The target was a bAvd-like domain-containing protein from the Patescibacteria group, possibly a single domain of the full protein. Its binding site lay almost entirely on helices and mixed charged residues with hydrophobic and aromatic ones. The binder was a nanobody (VHH). Nothing was tested at the bench: all structures and effects on binding were model predictions.

Target sequence: MSITRKLVQTYKLWHEFLAKFPKHSKHTLGTKIDLLFLETIEFIVGANYTDKIEKIISLKRASVKLDLLKFFLQISWEVKSLDNKKYISLSEKLNEIGRMLGGWIKSIK

Starting nanobody: QVQLVESGGGMVQPGGSLRLSCAASGFTSSVLGLSWVRRAPGKGPEWVSTIMVRSGRTYYADSVKGRFTISRDNAKNTLYLQMNSLKPEDTALYYCARLDLSSSDSGLTIHWGQGTQVTVSS

Co-folded model of the target and the binder:
Amino acid sequence: MSITRKLVQTYKLWHEFLAKFPKHSKHTLGTKIDLLFLETIEFIVGANYTDKIEKIISLKRASVKLDLLKFFLQISWEVKSLDNKKYISLSEKLNEIGRMLGGWIKSIK
Amino acid sequence: QVQLVESGGGMVQPGGSLRLSCAASGFTSSVLGLSWVRRAPGKGPEWVSTIMVRSGRTYYADSVKGRFTISRDNAKNTLYLQMNSLKPEDTALYYCARLDLSSSDSGLTIHWGQGTQVTVSS
């Protein structure tokens, strides 16, 4: 299964959770997390349009965005905007995606 | 329903220019990017250029870099391809494509237009 497929599936799950995000956090933390998901997807898909050197750069940019995404998801859990089950389900999927991304970067060099 | 309509094709001499347009309707928040793909006689599809809708990042095939420019008019929901310094090998049917986020096998769904013919000959 491709990284793109897994990441889009995780984004759709997140989008369901965003719909029930607390109003106070929805336009701050919720918007930030949604943006980071989309940026991560963009860099991963964009890597397919580049040569070997630019591909590594794009994938490393995706990795940075993925790490920020995990960080803000953790903050959302800490401030009670996500419950334990929602946070764990997203976190486990994003950790798997991070392993796949690391493997992809290694496979190019 | 998503509908993509290309226009602007035609016949032009080598070294000439054309601008292709793709009018798109039925936009959703799931749109990742817009692309141009061409199919030369007797050949399979060749990716030409992509623009990412959110960021505006652009990508080009090596064969068209420096000659073609992809752009988008958000207000008119219109995708453009400015083609300069045209060569006979640019002769093809040019399709507009919309890349939607999907839980399909590739994670993307592609919606295609009907195509517009570009012919470059002396």

Numbering is sequential along each chain and follows no antibody scheme. At the start, the binder's CDR2 loop lay along a target helix. Its M52 rested on target E42, V45 and Y49, and its Y59 on G46, Y49 and T50, while its R54 formed salt bridges with E39 and E42. Binder W47 and T50 also met target Y49. In CDR1, L32 touched target I41, E42 and V45, and CDR3 reached target R5, V8 and V45. Each variant carried one substitution in the binder and was compared with the parent, meaning the best design up to that point.

According to the structural model, Y59R greatly decreased binding to the target. The CDR2 tyrosine had covered target G46, Y49 and T50, and with arginine the nanobody could not be placed reliably. Glycine has no side chain, so it leaves room on a helix for a ring to lie flat. A flexible, charged arginine was probably a poor replacement in that space.

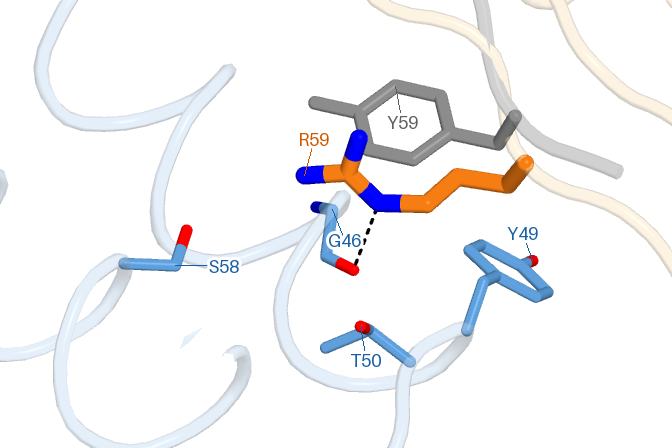
Y59R beside target G46, Y49, T50 and S58, with the old side chain in gray, the new one in orange and target residues in blue. Each close-up shows one of several predicted models, with close polar atoms joined by dashes; the description keeps to bonds found in a majority of the models.

Variant S106W had lower predicted affinity than the parent. This CDR3 serine had only grazed target S2, T4 and R5, whereas tryptophan pressed against R5 and Q9. Added contact need not be favorable: fitting a bulky ring against these polar residues may have cost more than it returned.

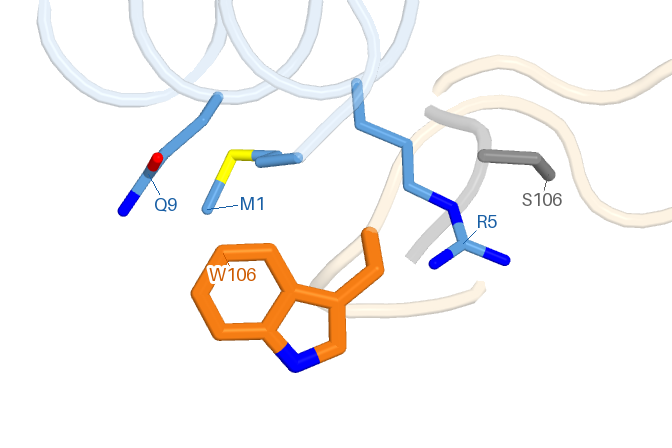
S106W near target M1, R5 and Q9, with the old binder laid onto the new pose.

Our model suggested that M52L severely hindered recognition of the target. Methionine had spanned target E42, V45 and Y49, and the leucine variant had no dependable binding orientation. Both residues are hydrophobic, so shape was the likelier cause. Leucine is shorter and branched, and may have been unable to follow methionine's path along the helix.

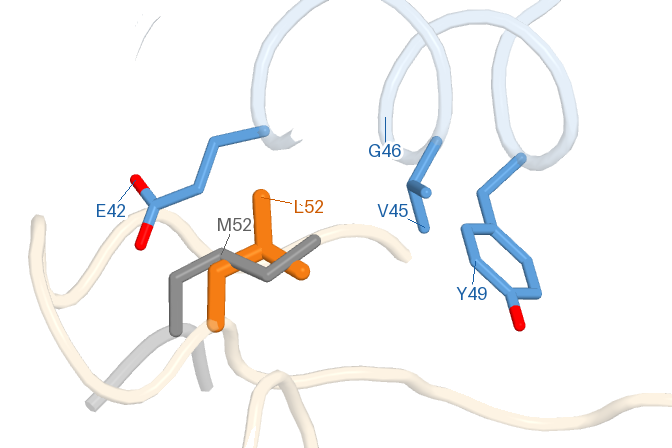
M52L with target E42, V45, G46 and Y49.

In the model, R54K decreased binding. The CDR2 arginine had leaned on target L35 and E39 and paired with the charges of E39 and E42. Lysine preserved the positive charge, yet the complex became uncertain. This hinted that arginine's flat guanidinium group, which can donate several hydrogen bonds over a wide span, mattered as well.

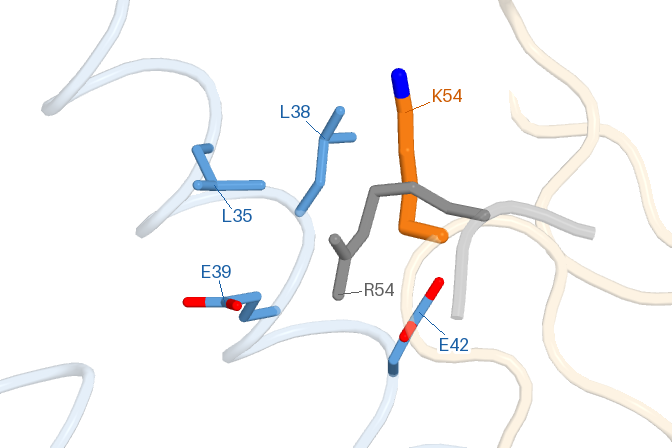
R54K with target L35, L38, E39 and E42.

For R57S, predicted affinity was higher than the parent's. This CDR2 arginine had rested on target F43, but it also sat close to the positive charge of target R61. Serine gave up most of the F43 contact and presumably relieved the repulsion. Elsewhere, binder S55 settled against target F43, and binder L101 against Y11. Binder R54 lost its salt bridge to E39 but gained a backbone hydrogen bond to E42. R57S was carried forward.

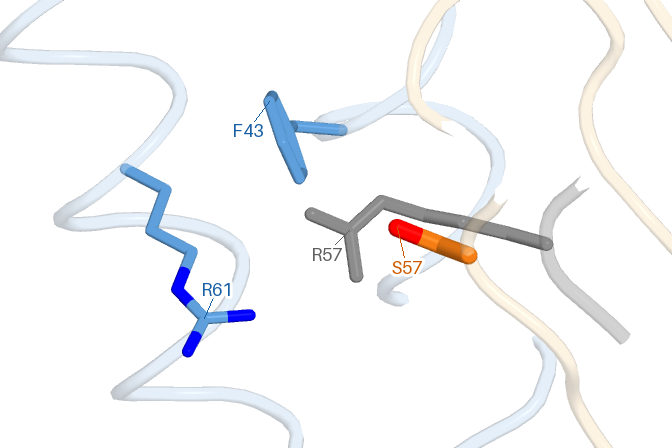
R57S with target F43 and R61.

The model suggested that S57M had little effect on recognition. Methionine restored packing against target F43, which serine only brushed, but brought no clear benefit. Since two very different neutral residues fared alike, the earlier gain more likely came from removing the charge than from shrinking the side chain. The parent kept S57.

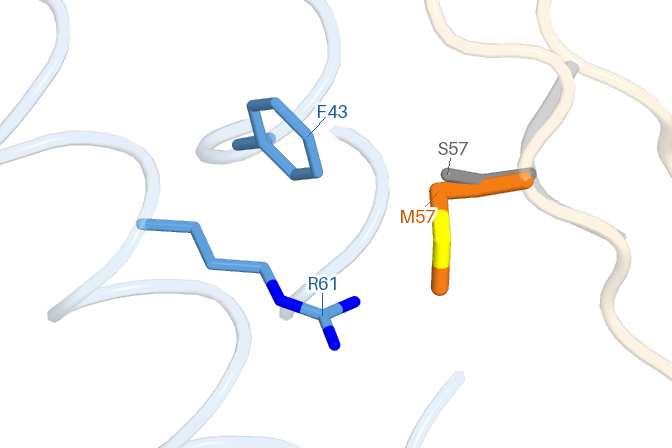
S57M with target F43 and R61.

According to the structural model, D105N increased binding. In the parent, this CDR3 aspartate made a backbone hydrogen bond to target R5. Asparagine made one to target K12 instead, and the neighboring binder S106 came to rest on R5 and V8. Removing a negative charge near basic residues would not usually be expected to help, so a better-seated loop was the more plausible explanation. D105N joined R57S in the parent.

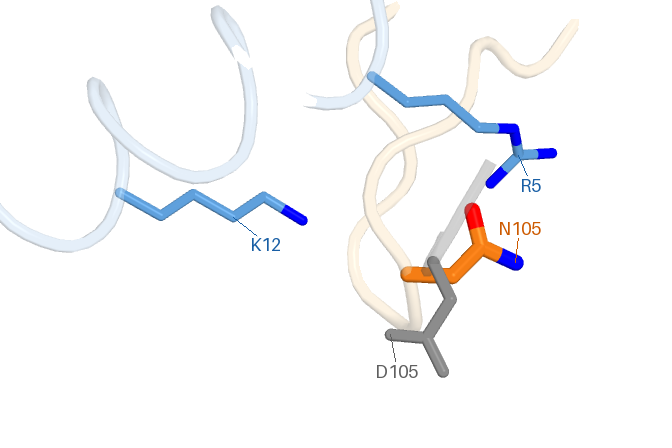
D105N with target R5 and K12.

Variant S29R was similar to the parent in computed affinity. The CDR1 serine had made only glancing contact with target H15 and L38, while arginine reached out to form a salt bridge with D34. Ion pairs at the edge of an interface often yield little, because both partners are already well solvated, and that may have applied here. The substitution was not kept.

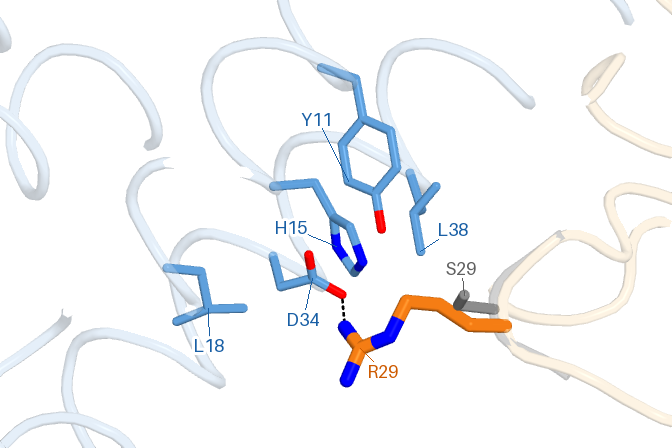
S29R with target Y11, H15, L18, D34 and L38.

Our model indicated that S102A hindered recognition. The CDR3 serine had made a backbone hydrogen bond to target K12, whereas alanine held no consistent contact. Binder N105 also lost its bond to K12, and binder S106 lost contact with V8. That one missing hydroxyl disturbed three positions suggested that serine helped set the shape of the loop.

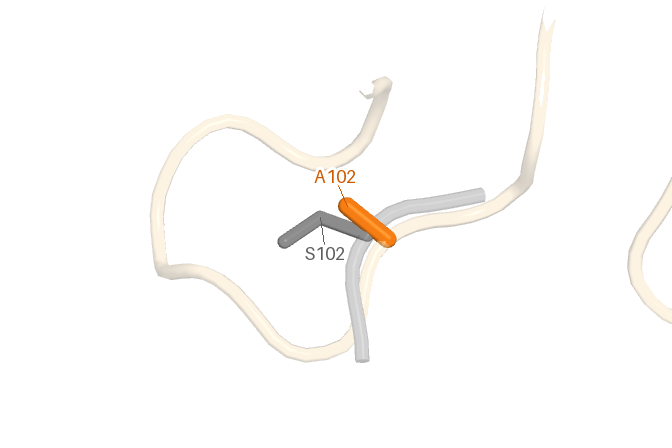
S102A, with no target residue close enough to be drawn.

Modelled binding was essentially unaffected by S104Y. This CDR3 serine had scarcely reached target K12, and tyrosine found no lasting partner. The side chain probably pointed into solvent, where a large ring would have nothing to engage. The parent retained serine.

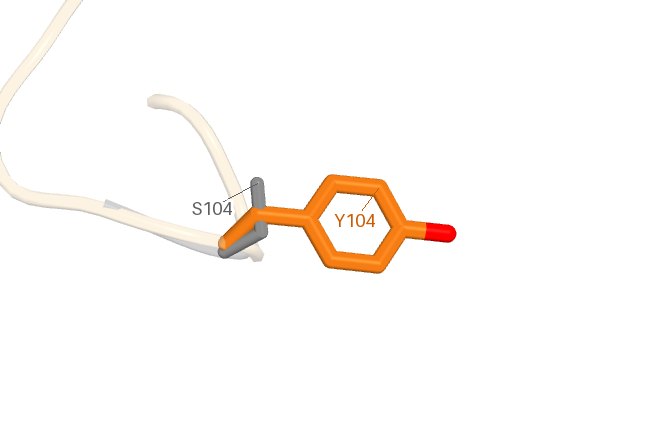
S104Y, with no target residue near enough to appear.

With S55A, predicted affinity rose above the parent's. The CDR2 serine had touched target F43 and made two hydrogen bonds to E42, one involving the backbone. Alanine kept the backbone bond and the F43 contact. Binder R54 gained packing against E42, while binder L32 lost contact with V45. A hydroxyl must shed water to enter an interface, and its hydrogen bond may not have repaid that cost here, where a methyl group could suit the nearby aromatic ring. S55A was added to the parent.

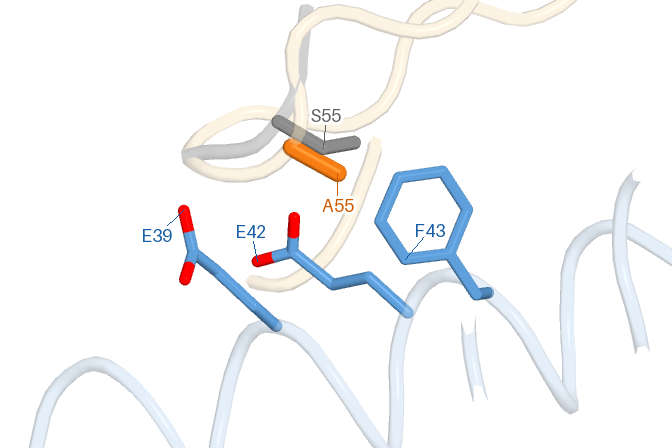
S55A with target E39, E42 and F43.

The model suggested that M52K strongly impaired recognition. In place of methionine's contacts with target E42, V45 and Y49, there was no trustworthy arrangement of the two proteins. Lysine is also long and unbranched, and might have seemed a partner for E42. Burying its charge beside V45 and Y49, however, was probably too costly.

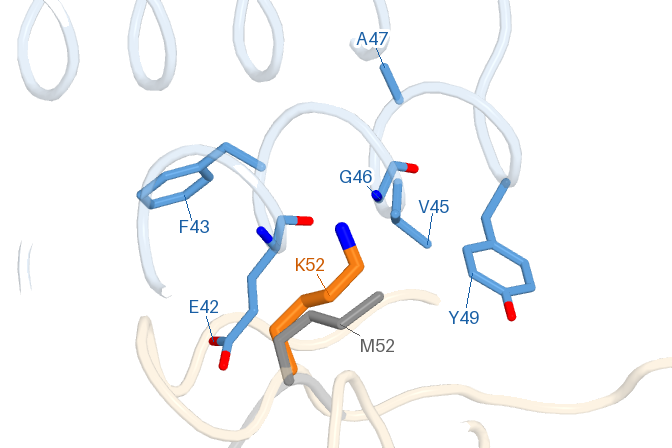
M52K laid onto the earlier design's pose, near target E42, F43, V45, G46 and Y49.

M52L, tried again on the current parent, sharply decreased binding in the model. Once more, removing the methionine that lay across target E42, V45 and Y49 left the complex poorly defined. The intervening substitutions had evidently not made this position more tolerant of leucine.

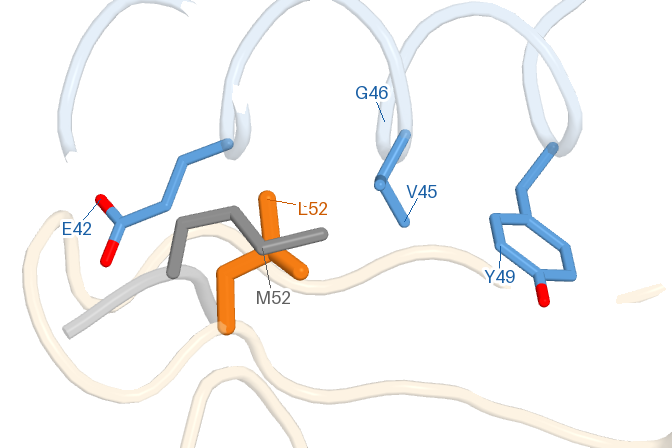
M52L beside target E42, V45, G46 and Y49.

Variant R54Q had far lower predicted affinity than the parent. Glutamine preserved arginine's packing against target L35, L38 and E42, along with the backbone hydrogen bond to E42. The salt bridge to E42 disappeared, as did the contact between binder L108 and target V45. Together with the lysine result, this suggested that position 54 needed both a positive charge and arginine's particular geometry.

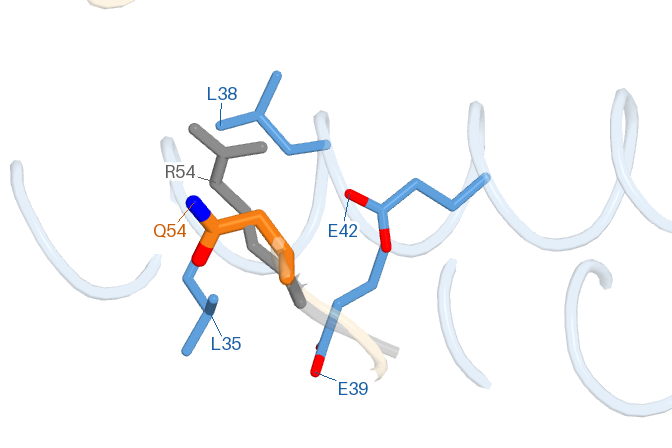
R54Q with target L35, L38, E39 and E42.

Our model suggested that S103H made little difference to recognition. Serine and histidine alike only skimmed target K12, so this CDR3 position seemed to lie at the fringe of the interface, with room for a larger residue but little use for one. The parent was unchanged.

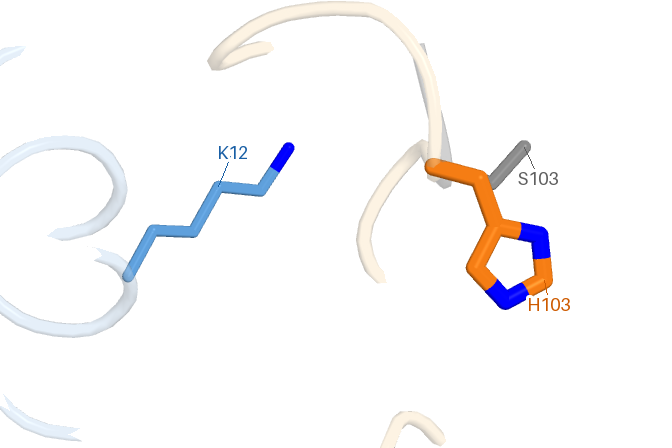
S103H with target K12.

According to the model, S104E left binding about the same. Serine had lightly touched target K12, but glutamate made no stable contact despite carrying the opposite charge to that lysine. As with tyrosine, the result fitted a side chain facing solvent, and the substitution was set aside.

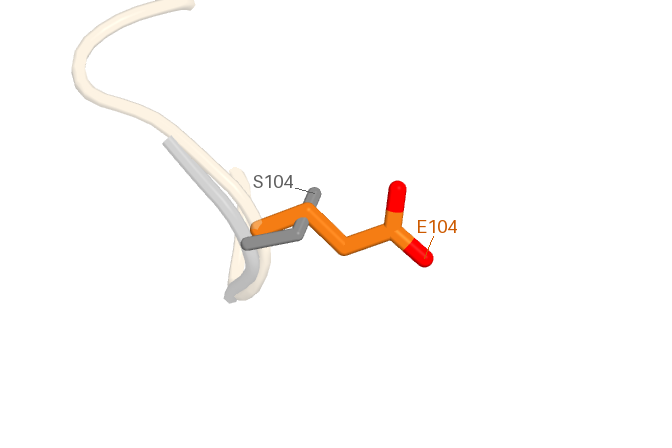
S104E, with no target residue within drawing distance.

For Y59H, computed affinity fell far below the parent's. Tyrosine had lain over target G46, Y49 and T50, and with histidine the model could not settle on a complex. An aromatic ring alone was therefore insufficient. Histidine is smaller and more polar and, like arginine earlier, probably could not reproduce tyrosine's broad packing surface.

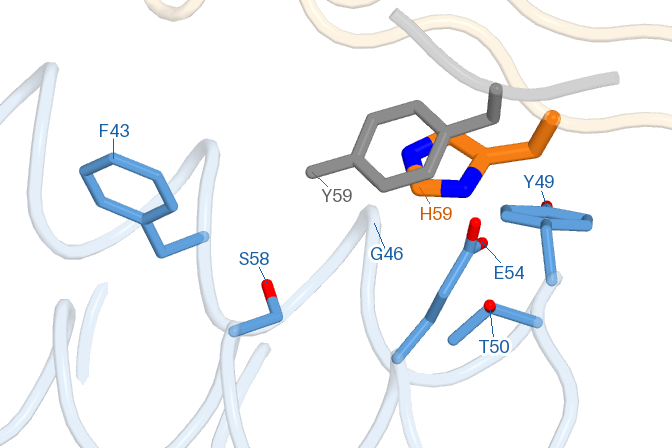
Y59H with target F43, G46, Y49, T50, E54 and S58.

The model indicated that A55Y greatly hindered recognition. Alanine had sat against target F43 while making a backbone hydrogen bond to E42, and tyrosine gave no credible docking. With the loop this close to the helix, there was probably room for alanine or serine but not for a large ring.

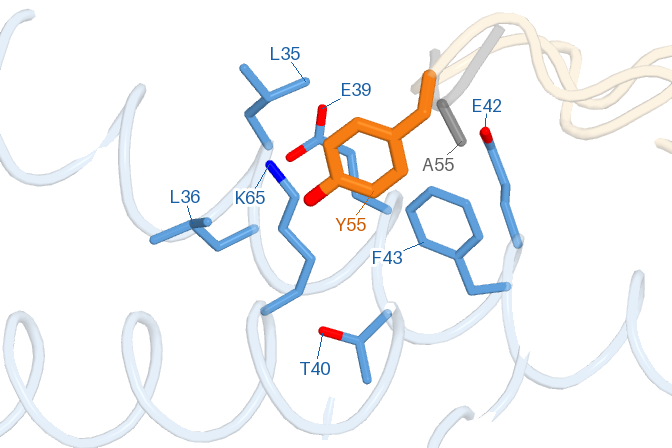
A55Y laid onto the earlier design's pose, near target residues including E39, T40, E42 and F43.

The best design overall was S55A+R57S+D105N. Its predicted binding was far better than that of the starting nanobody, and its interface was modelled with confidence.

Final sequence: QVQLVESGGGMVQPGGSLRLSCAASGFTSSVLGLSWVRRAPGKGPEWVSTIMVRAGSTYYADSVKGRFTISRDNAKNTLYLQMNSLKPEDTALYYCARLDLSSSNSGLTIHWGQGTQVTVSS

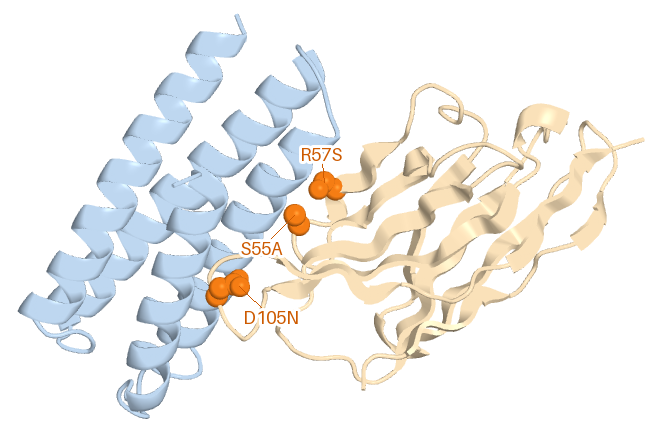
The whole final complex, with the target in pale blue, the binder in pale orange and the side chains changed by S55A+R57S+D105N as orange spheres.

Taken together, the predictions favored a binder whose CDR2 fitted closely along the target helix from L35 to Y49. Three binder residues appeared to carry that interface: a flexible, unbranched methionine at 52 across target E42, V45 and Y49, an arginine at 54 paired with E42, and a tyrosine at 59 over G46, Y49 and T50. Even conservative replacements at these positions were disfavored. Beside them, the model preferred a small nonpolar residue at 55, against target F43, and an uncharged one at 57, near target R61.

In CDR3, the predictions favored serine at 102 and asparagine at 105, both making backbone hydrogen bonds with target K12, and serine over tryptophan at 106. The substitutions tried at binder positions 29, 103 and 104 were tolerated but offered no clear gain. The changes to avoid, by these predictions, were bulk at 55 or 106, positive charge at 52, 57 or 59, and loss of the arginine at 54 or the serine at 102.